# Fitting a minibinder to a HypC-family chaperone

The surface in question belongs to a hydrogenase formation chaperone of the HypC/HybG/HupF family. It is made of short stretches of strand and the loops beside them, with greasy and polar side chains close together. The binder is a helical protein of 91 residues.

Target sequence: MCLAIPGKIVKIEGKTAEIDYSGEKRTANTSLIEVNKGDYVIVNAGFIMEKLNKEQAEQAIKEWENAGREDERNR

Starting binder: SALQRKFEELFPAAEQVIANVINEAERDGRPVEAAFRRNLRLLLRELRKRLGERNFRMFLRQLRRRVRAGEFDRVFERHPELKQIMLRMIQ

Predicted structure:
Amino acid sequence: MCLAIPGKIVKIEGKTAEIDYSGEKRTANTSLIEVNKGDYVIVNAGFIMEKLNKEQAEQAIKEWENAGREDERNR
Amino acid sequence: SALQRKFEELFPAAEQVIANVINEAERDGRPVEAAFRRNLRLLLRELRKRLGERNFRMFLRQLRRRVRAGEFDRVFERHPELKQIMLRMIQ
């Protein structure tokens, strides 16, 4: 239950970005910070509010992968 | 100018972020002041990175003036104490 999951920008159209969360696509407003395709970002209140560097994104992905492994073990 | 045009885009974006933060905290039954402080701090940090120190200070002076003039009062309608909190944070 983490509202701070990073998503990966897959498309930018004007002031709107399409962001991928492990296959689920969502949109967010880009007016607050400059972003590019491939950036990992945190969305809050409908806006991109933070970019993550590679290390931050990798750590967050590891945390999600660990949660997924726990789900598999609990079948 | 190009810089002032950028500022003019940021003021309504900041207003909408604040409105969304307050509305979401109310809907979720979370402490509104804490959510406001946390998200405003994040917003200011990212704007500082985007604008650089000098332009950020110029932006804050304009933002402070607009907040004092009441341009953000509609987002503080149900939480008037947040106006003074914001003014202290963007000082």

Every structure here, and every change in binding, comes from computational prediction and has not been observed in an experiment. Each round makes one or more replacements in the template, meaning the best design so far. The first template is the starting binder, which has no reliably predicted position on the target.

## Round 1: E24M

Methionine takes over from E24 in the binder's first helix, a glutamate with no assignable contacts. The variant underperforms in silico. Its placement is also uncertain, so there is no interaction to blame.

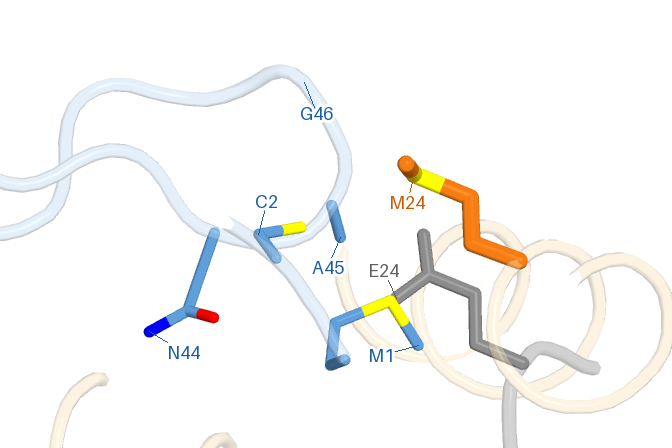
E24M near target residues M1, C2, N44, A45 and G46, with the old side chain in gray, the new one in orange and the target's residues in blue. Each close-up shows one of several predicted models, with close polar atoms joined by dashes; the text follows the consensus of the predictions, so the two can differ.

## Round 2: R50L

In the binder's second helix, R50 becomes leucine, trading a positive charge with no known partner for a hydrophobic group. The calculation disfavors it. The binder still has no settled position, leaving the cause open.

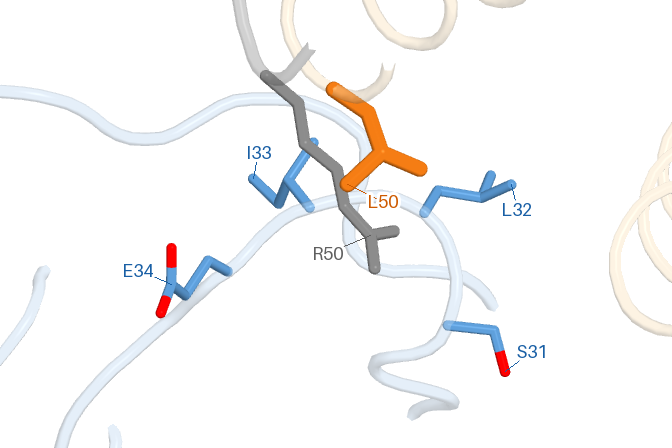
R50L beside target residues S31, L32, I33 and E34.

## Round 3: Q16M

Binder Q16, in the first helix and likewise without defined contacts, gives way to the less polar methionine. This design underperforms the template in silico, and its docking is too doubtful to show why.

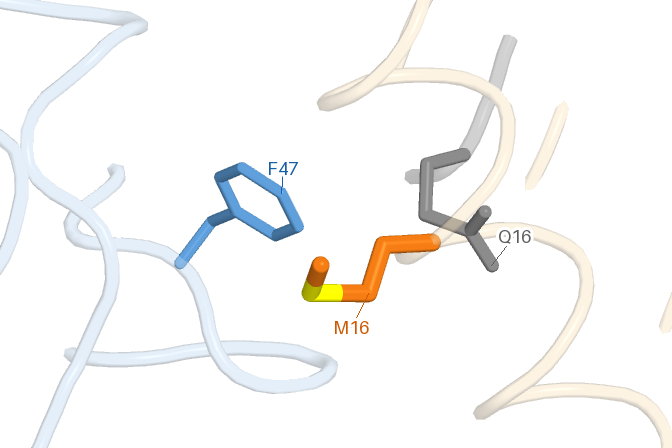
Q16M with the target's F47.

## Round 4: E24D

Aspartate keeps the charge of binder E24, whose partners are unknown, on a shorter side chain. The replacement is disfavored by the calculation. As with methionine here, no trustworthy complex emerges.

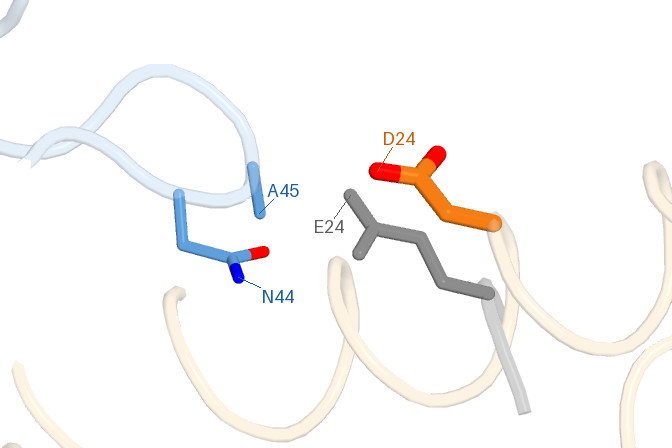
E24D near target residues N44 and A45.

## Round 5: R50V

Binder R50, still unplaced, is exchanged for a small, branched valine. Predicted binding is about level with the template's. The docking remains unresolved and cannot explain why valine and leucine fare differently.

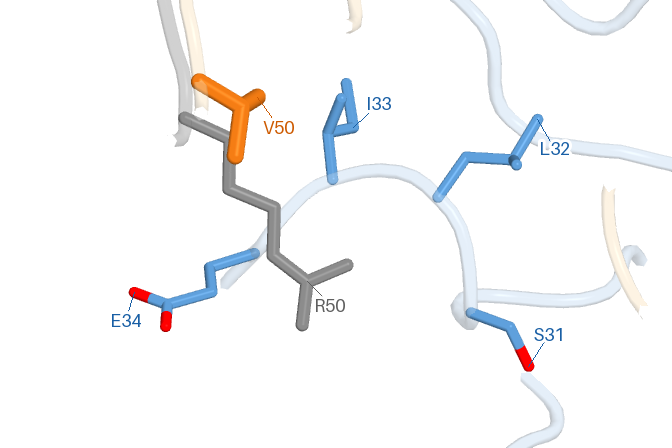
R50V alongside the target's S31, L32, I33 and E34.

## Round 6: N39S

Serine offers a shorter polar group in place of N39, a second-helix residue with no established contacts. The calculation shows no real preference, and the binder's location stays undetermined.

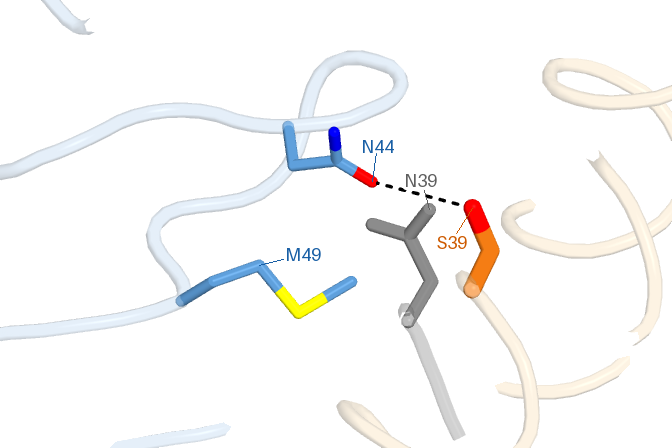
N39S with target residues N44 and M49.

## Round 7: L10F/V17A

Two hydrophobic residues of the binder's first helix change together, L10 growing to phenylalanine and V17 shrinking to alanine. Neither has a defined partner beforehand. The pair underperforms in silico. No dependable pose appears, and the loss cannot be assigned to either replacement alone.

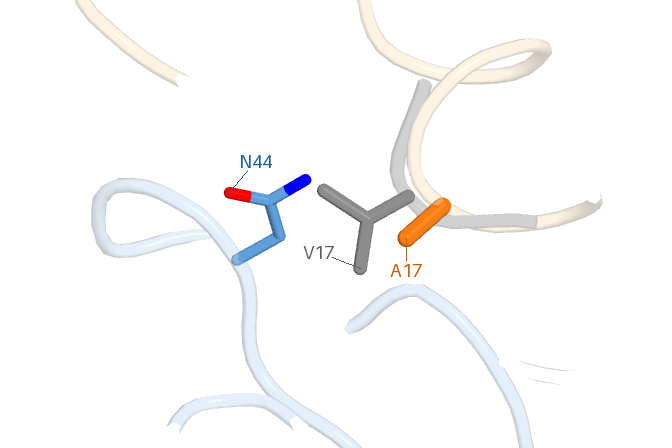
V17A near target N44, with the old binder laid onto the new pose.

## Round 8: E46D

Binder E46, in the second helix and without identifiable contacts, is shortened to aspartate. The calculation disfavors this variant, again with no credible arrangement to interpret. The starting sequence remains the template.

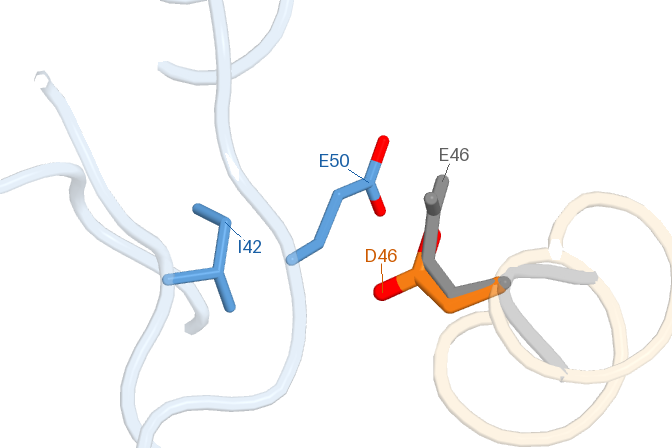
E46D near target I42 and E50, with the old binder laid onto the new pose.

## Round 9: E24L/E46T

Both of these binder glutamates, neither with a known partner, lose their charge: one becomes leucine, the other threonine. The result outperforms the start in silico by a wide margin and becomes the template.

The binder now has a well-defined pose. T46 lies against target M49 and hydrogen-bonds to its backbone, while L24 only grazes target A45. Threonine suits such a spot, with a hydroxyl for the backbone and a methyl for the greasy side chain. That makes T46 a plausible contributor, but with neither replacement tested alone, the credit belongs to the pair.

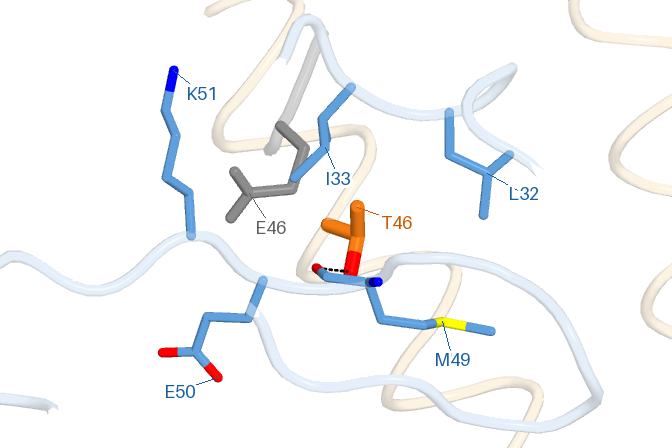
E46T among target residues L32, I33, M49, E50 and K51.

## Round 10: L24R

Binder L24, which just brushes target A45, is replaced by arginine. The calculation favors the change, and R24 is carried forward with T46.

Arginine makes the same glancing contact, so the contacts do not explain the gain. A long, charged side chain may simply suit a partly exposed position better than leucine does.

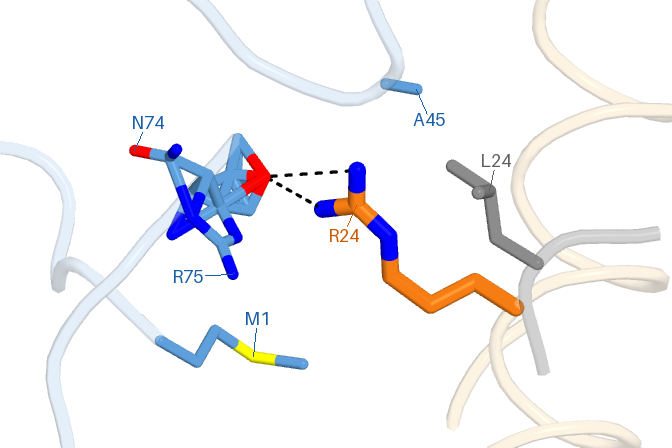
L24R with target residues M1, A45, N74 and R75.

## Round 11: R50N

In the template, binder R50 hydrogen-bonds to the backbone of target L32 and rests against L32 and I33. Substituting asparagine leaves predicted binding essentially unchanged, so arginine stays.

N50 keeps the backbone bond and the I33 contact but gives up the packing against L32. In this pose, the hydrogen bond may matter more than arginine's length or charge.

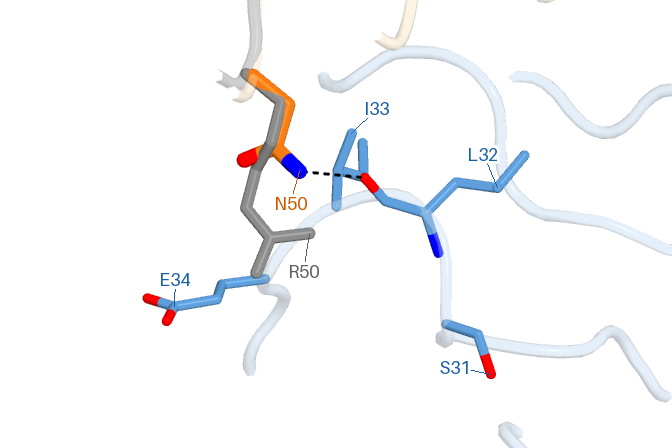
R50N next to the target loop of S31, L32, I33 and E34.

## Round 12: L43V

Binder L43 reaches from the second helix to press against target L32. Shortening it to valine is strongly disfavored by the calculation.

V43 touches target M49 instead, and binder N39 loses its hydrogen bond to target N44. Valine is just as much a hydrocarbon, so the likely problem is shape: it seems too short to reach L32, and the disturbance spreads along the helix.

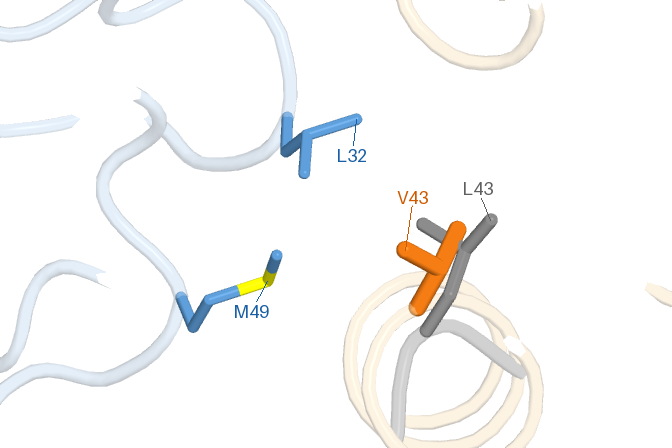
L43V with target residues L32 and M49.

## Round 13: E9G

Binder E9, in the first helix, makes only marginal contact with target K15. With glycine there, the design performs about the same in silico, and the template is kept.

G9 has no persistent contact with the target. Glutamate near lysine might suggest a useful charge pair, but this one appears to contribute little.

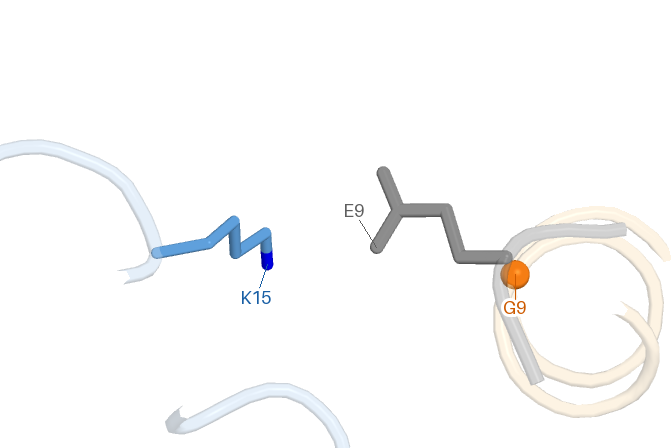
E9G near the target's K15.

## Round 14: L10A

Next door, binder L10 sits against target L32 and is trimmed to alanine. The variant underperforms badly in silico.

A10 no longer holds any steady contact with the target. Binder L42 picks up packing against target N44 and M49, which evidently does not compensate. Together with round 12, this suggests that target L32 needs hydrophobic cover from both helices.

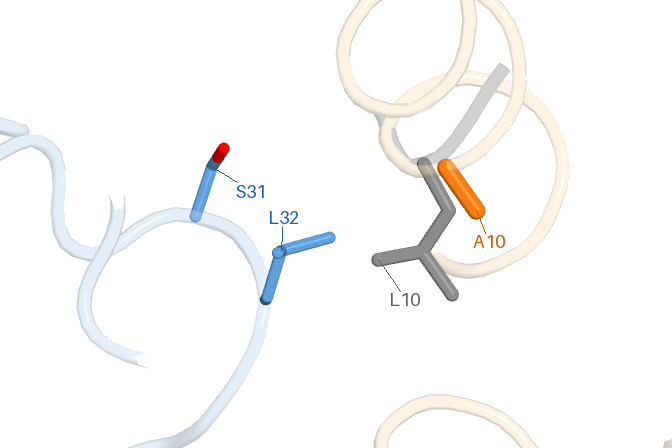
L10A beside target residues S31 and L32.

## Round 15: E9Q

Glutamine preserves the size of binder E9, which skims target K15, but removes its charge. The calculation neither favors nor disfavors it, and E9 remains.

Q9 retains the faint contact. Since glycine is tolerated too, neither charge nor length seems important here.

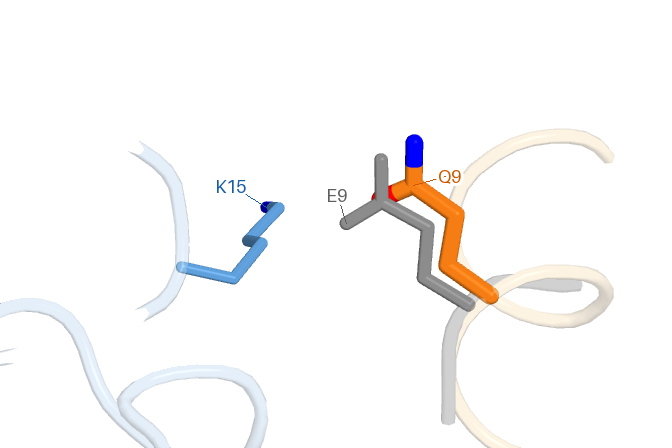
E9Q with the target's K15.

## Round 16: A13D

Binder A13, in the first helix, tucks against the ring of target F47. Aspartate in its place is disfavored by the calculation.

D13 still touches F47 and adds a hydrogen bond to target S31, while binder R24 settles more closely on target A45. However, binder L10 comes away from target L32, and binder R50 from target I33. A charged group pushed into this greasy area probably costs more in packing than its new bond repays.

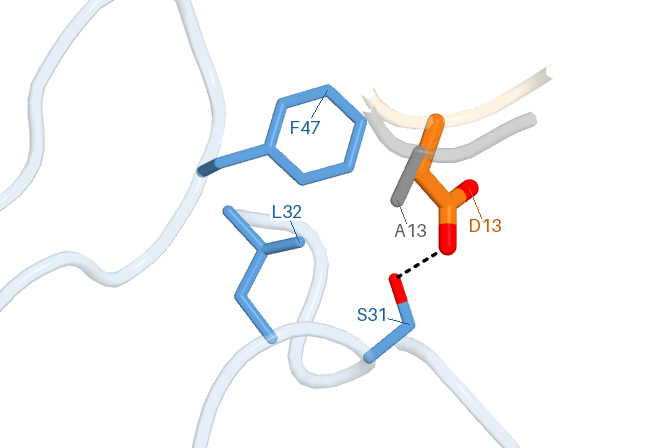
A13D among target residues S31, L32 and F47.

## Round 17: L47Y

Binder L47, in the second helix, has only a light touch on target L32. Enlarging it to tyrosine yields a design that underperforms sharply in silico.

The binder no longer docks in any reliable way, so no contacts are available to explain the drop. The ring may crowd the interface or upset the packing of the binder's own helices.

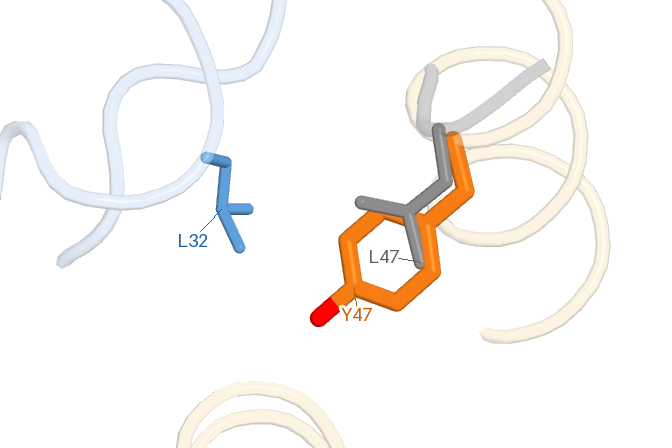
L47Y near the target's L32.

## Round 18: L42N

Another second-helix leucine, binder L42, scarcely meets target N44. Changing it to asparagine makes little difference to predicted binding, and the template stands.

N42 forms no lasting contact with the target, even though two asparagines could in principle hydrogen-bond. The position appears to be peripheral.

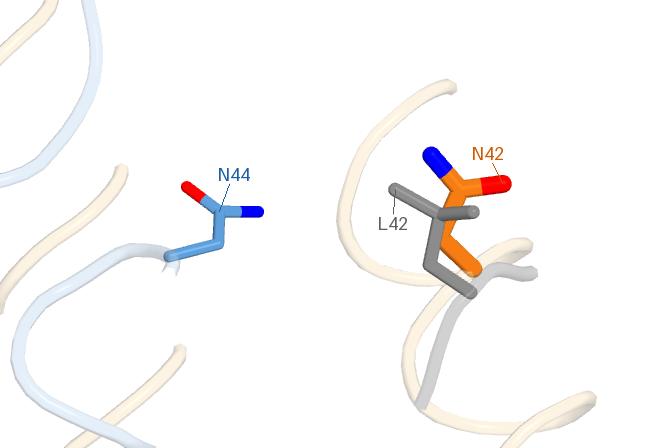
L42N near the target's N44.

## Round 19: V17Y

Binder V17 nestles against target F47 and M49 and is replaced by tyrosine. The new design outperforms the template in silico, and Y17 is kept.

Tyrosine preserves both contacts, extends the packing to target A45 and hydrogen-bonds to target N44. It probably succeeds because it matches a mixed surface, with a ring for the nonpolar side chains and a polar tip for the asparagine. In this complex, binder R24 also hydrogen-bonds to N44.

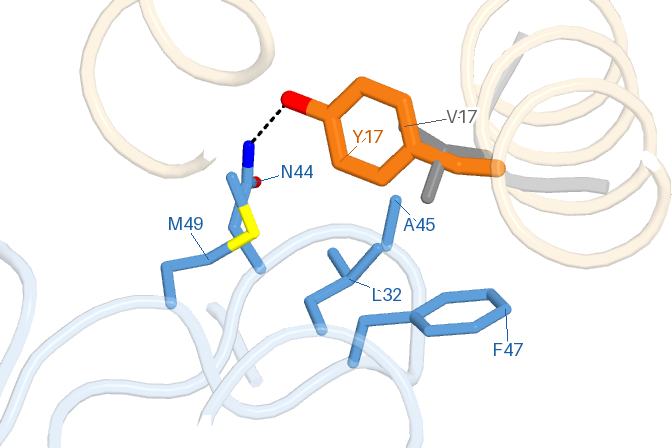
V17Y with target residues L32, N44, A45, F47 and M49.

## The resulting design

The best design overall is the one from round 19, which carries V17Y/E24R/E46T relative to the start. It far outperforms the starting binder in silico, and its interface is predicted with confidence.

Final binder: SALQRKFEELFPAAEQYIANVINRAERDGRPVEAAFRRNLRLLLRTLRKRLGERNFRMFLRQLRRRVRAGEFDRVFERHPELKQIMLRMIQ

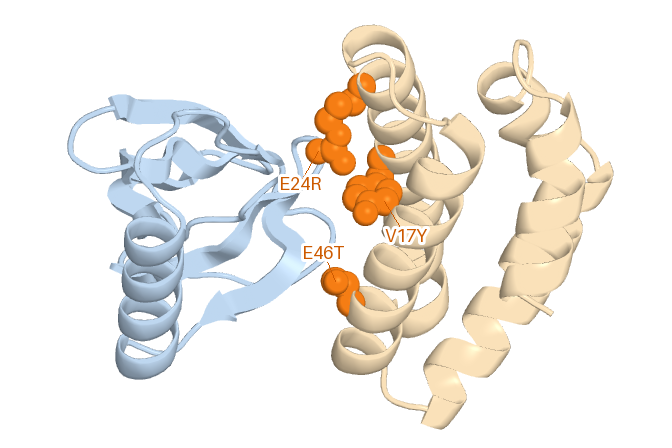
The whole final complex, with the target in pale blue, the binder in pale orange and the side chains that differ from the start as orange spheres.

## What this target wants

The predictions favor a hydrophobic center built around target L32, F47 and M49. Binder L10 and L43 cover L32, and both appear to need leucine's reach. F47 is met by binder A13, Q16 and Y17. A small, uncharged side chain suits position 13, while position 17 rewards an aromatic ring with a polar tip.

Around that center, the modelled interface relies on hydrogen bonds. Binder Y17, R24 and N39 engage target N44, and binder N20, T46 and R50 bond to the backbone of target A45, M49 and L32, respectively. Threonine fits at 46, although it was only tested as part of a pair. Arginine is preferred to leucine at 24, and either arginine or asparagine serves at 50. Binder positions 9 and 42 tolerate the replacements tried.

The calculations argue against shrinking binder L10 or L43, placing aspartate at 13, or putting a bulky tyrosine at 47. On this surface, a new hydrogen bond is most likely to improve predicted binding when it leaves the hydrophobic packing intact.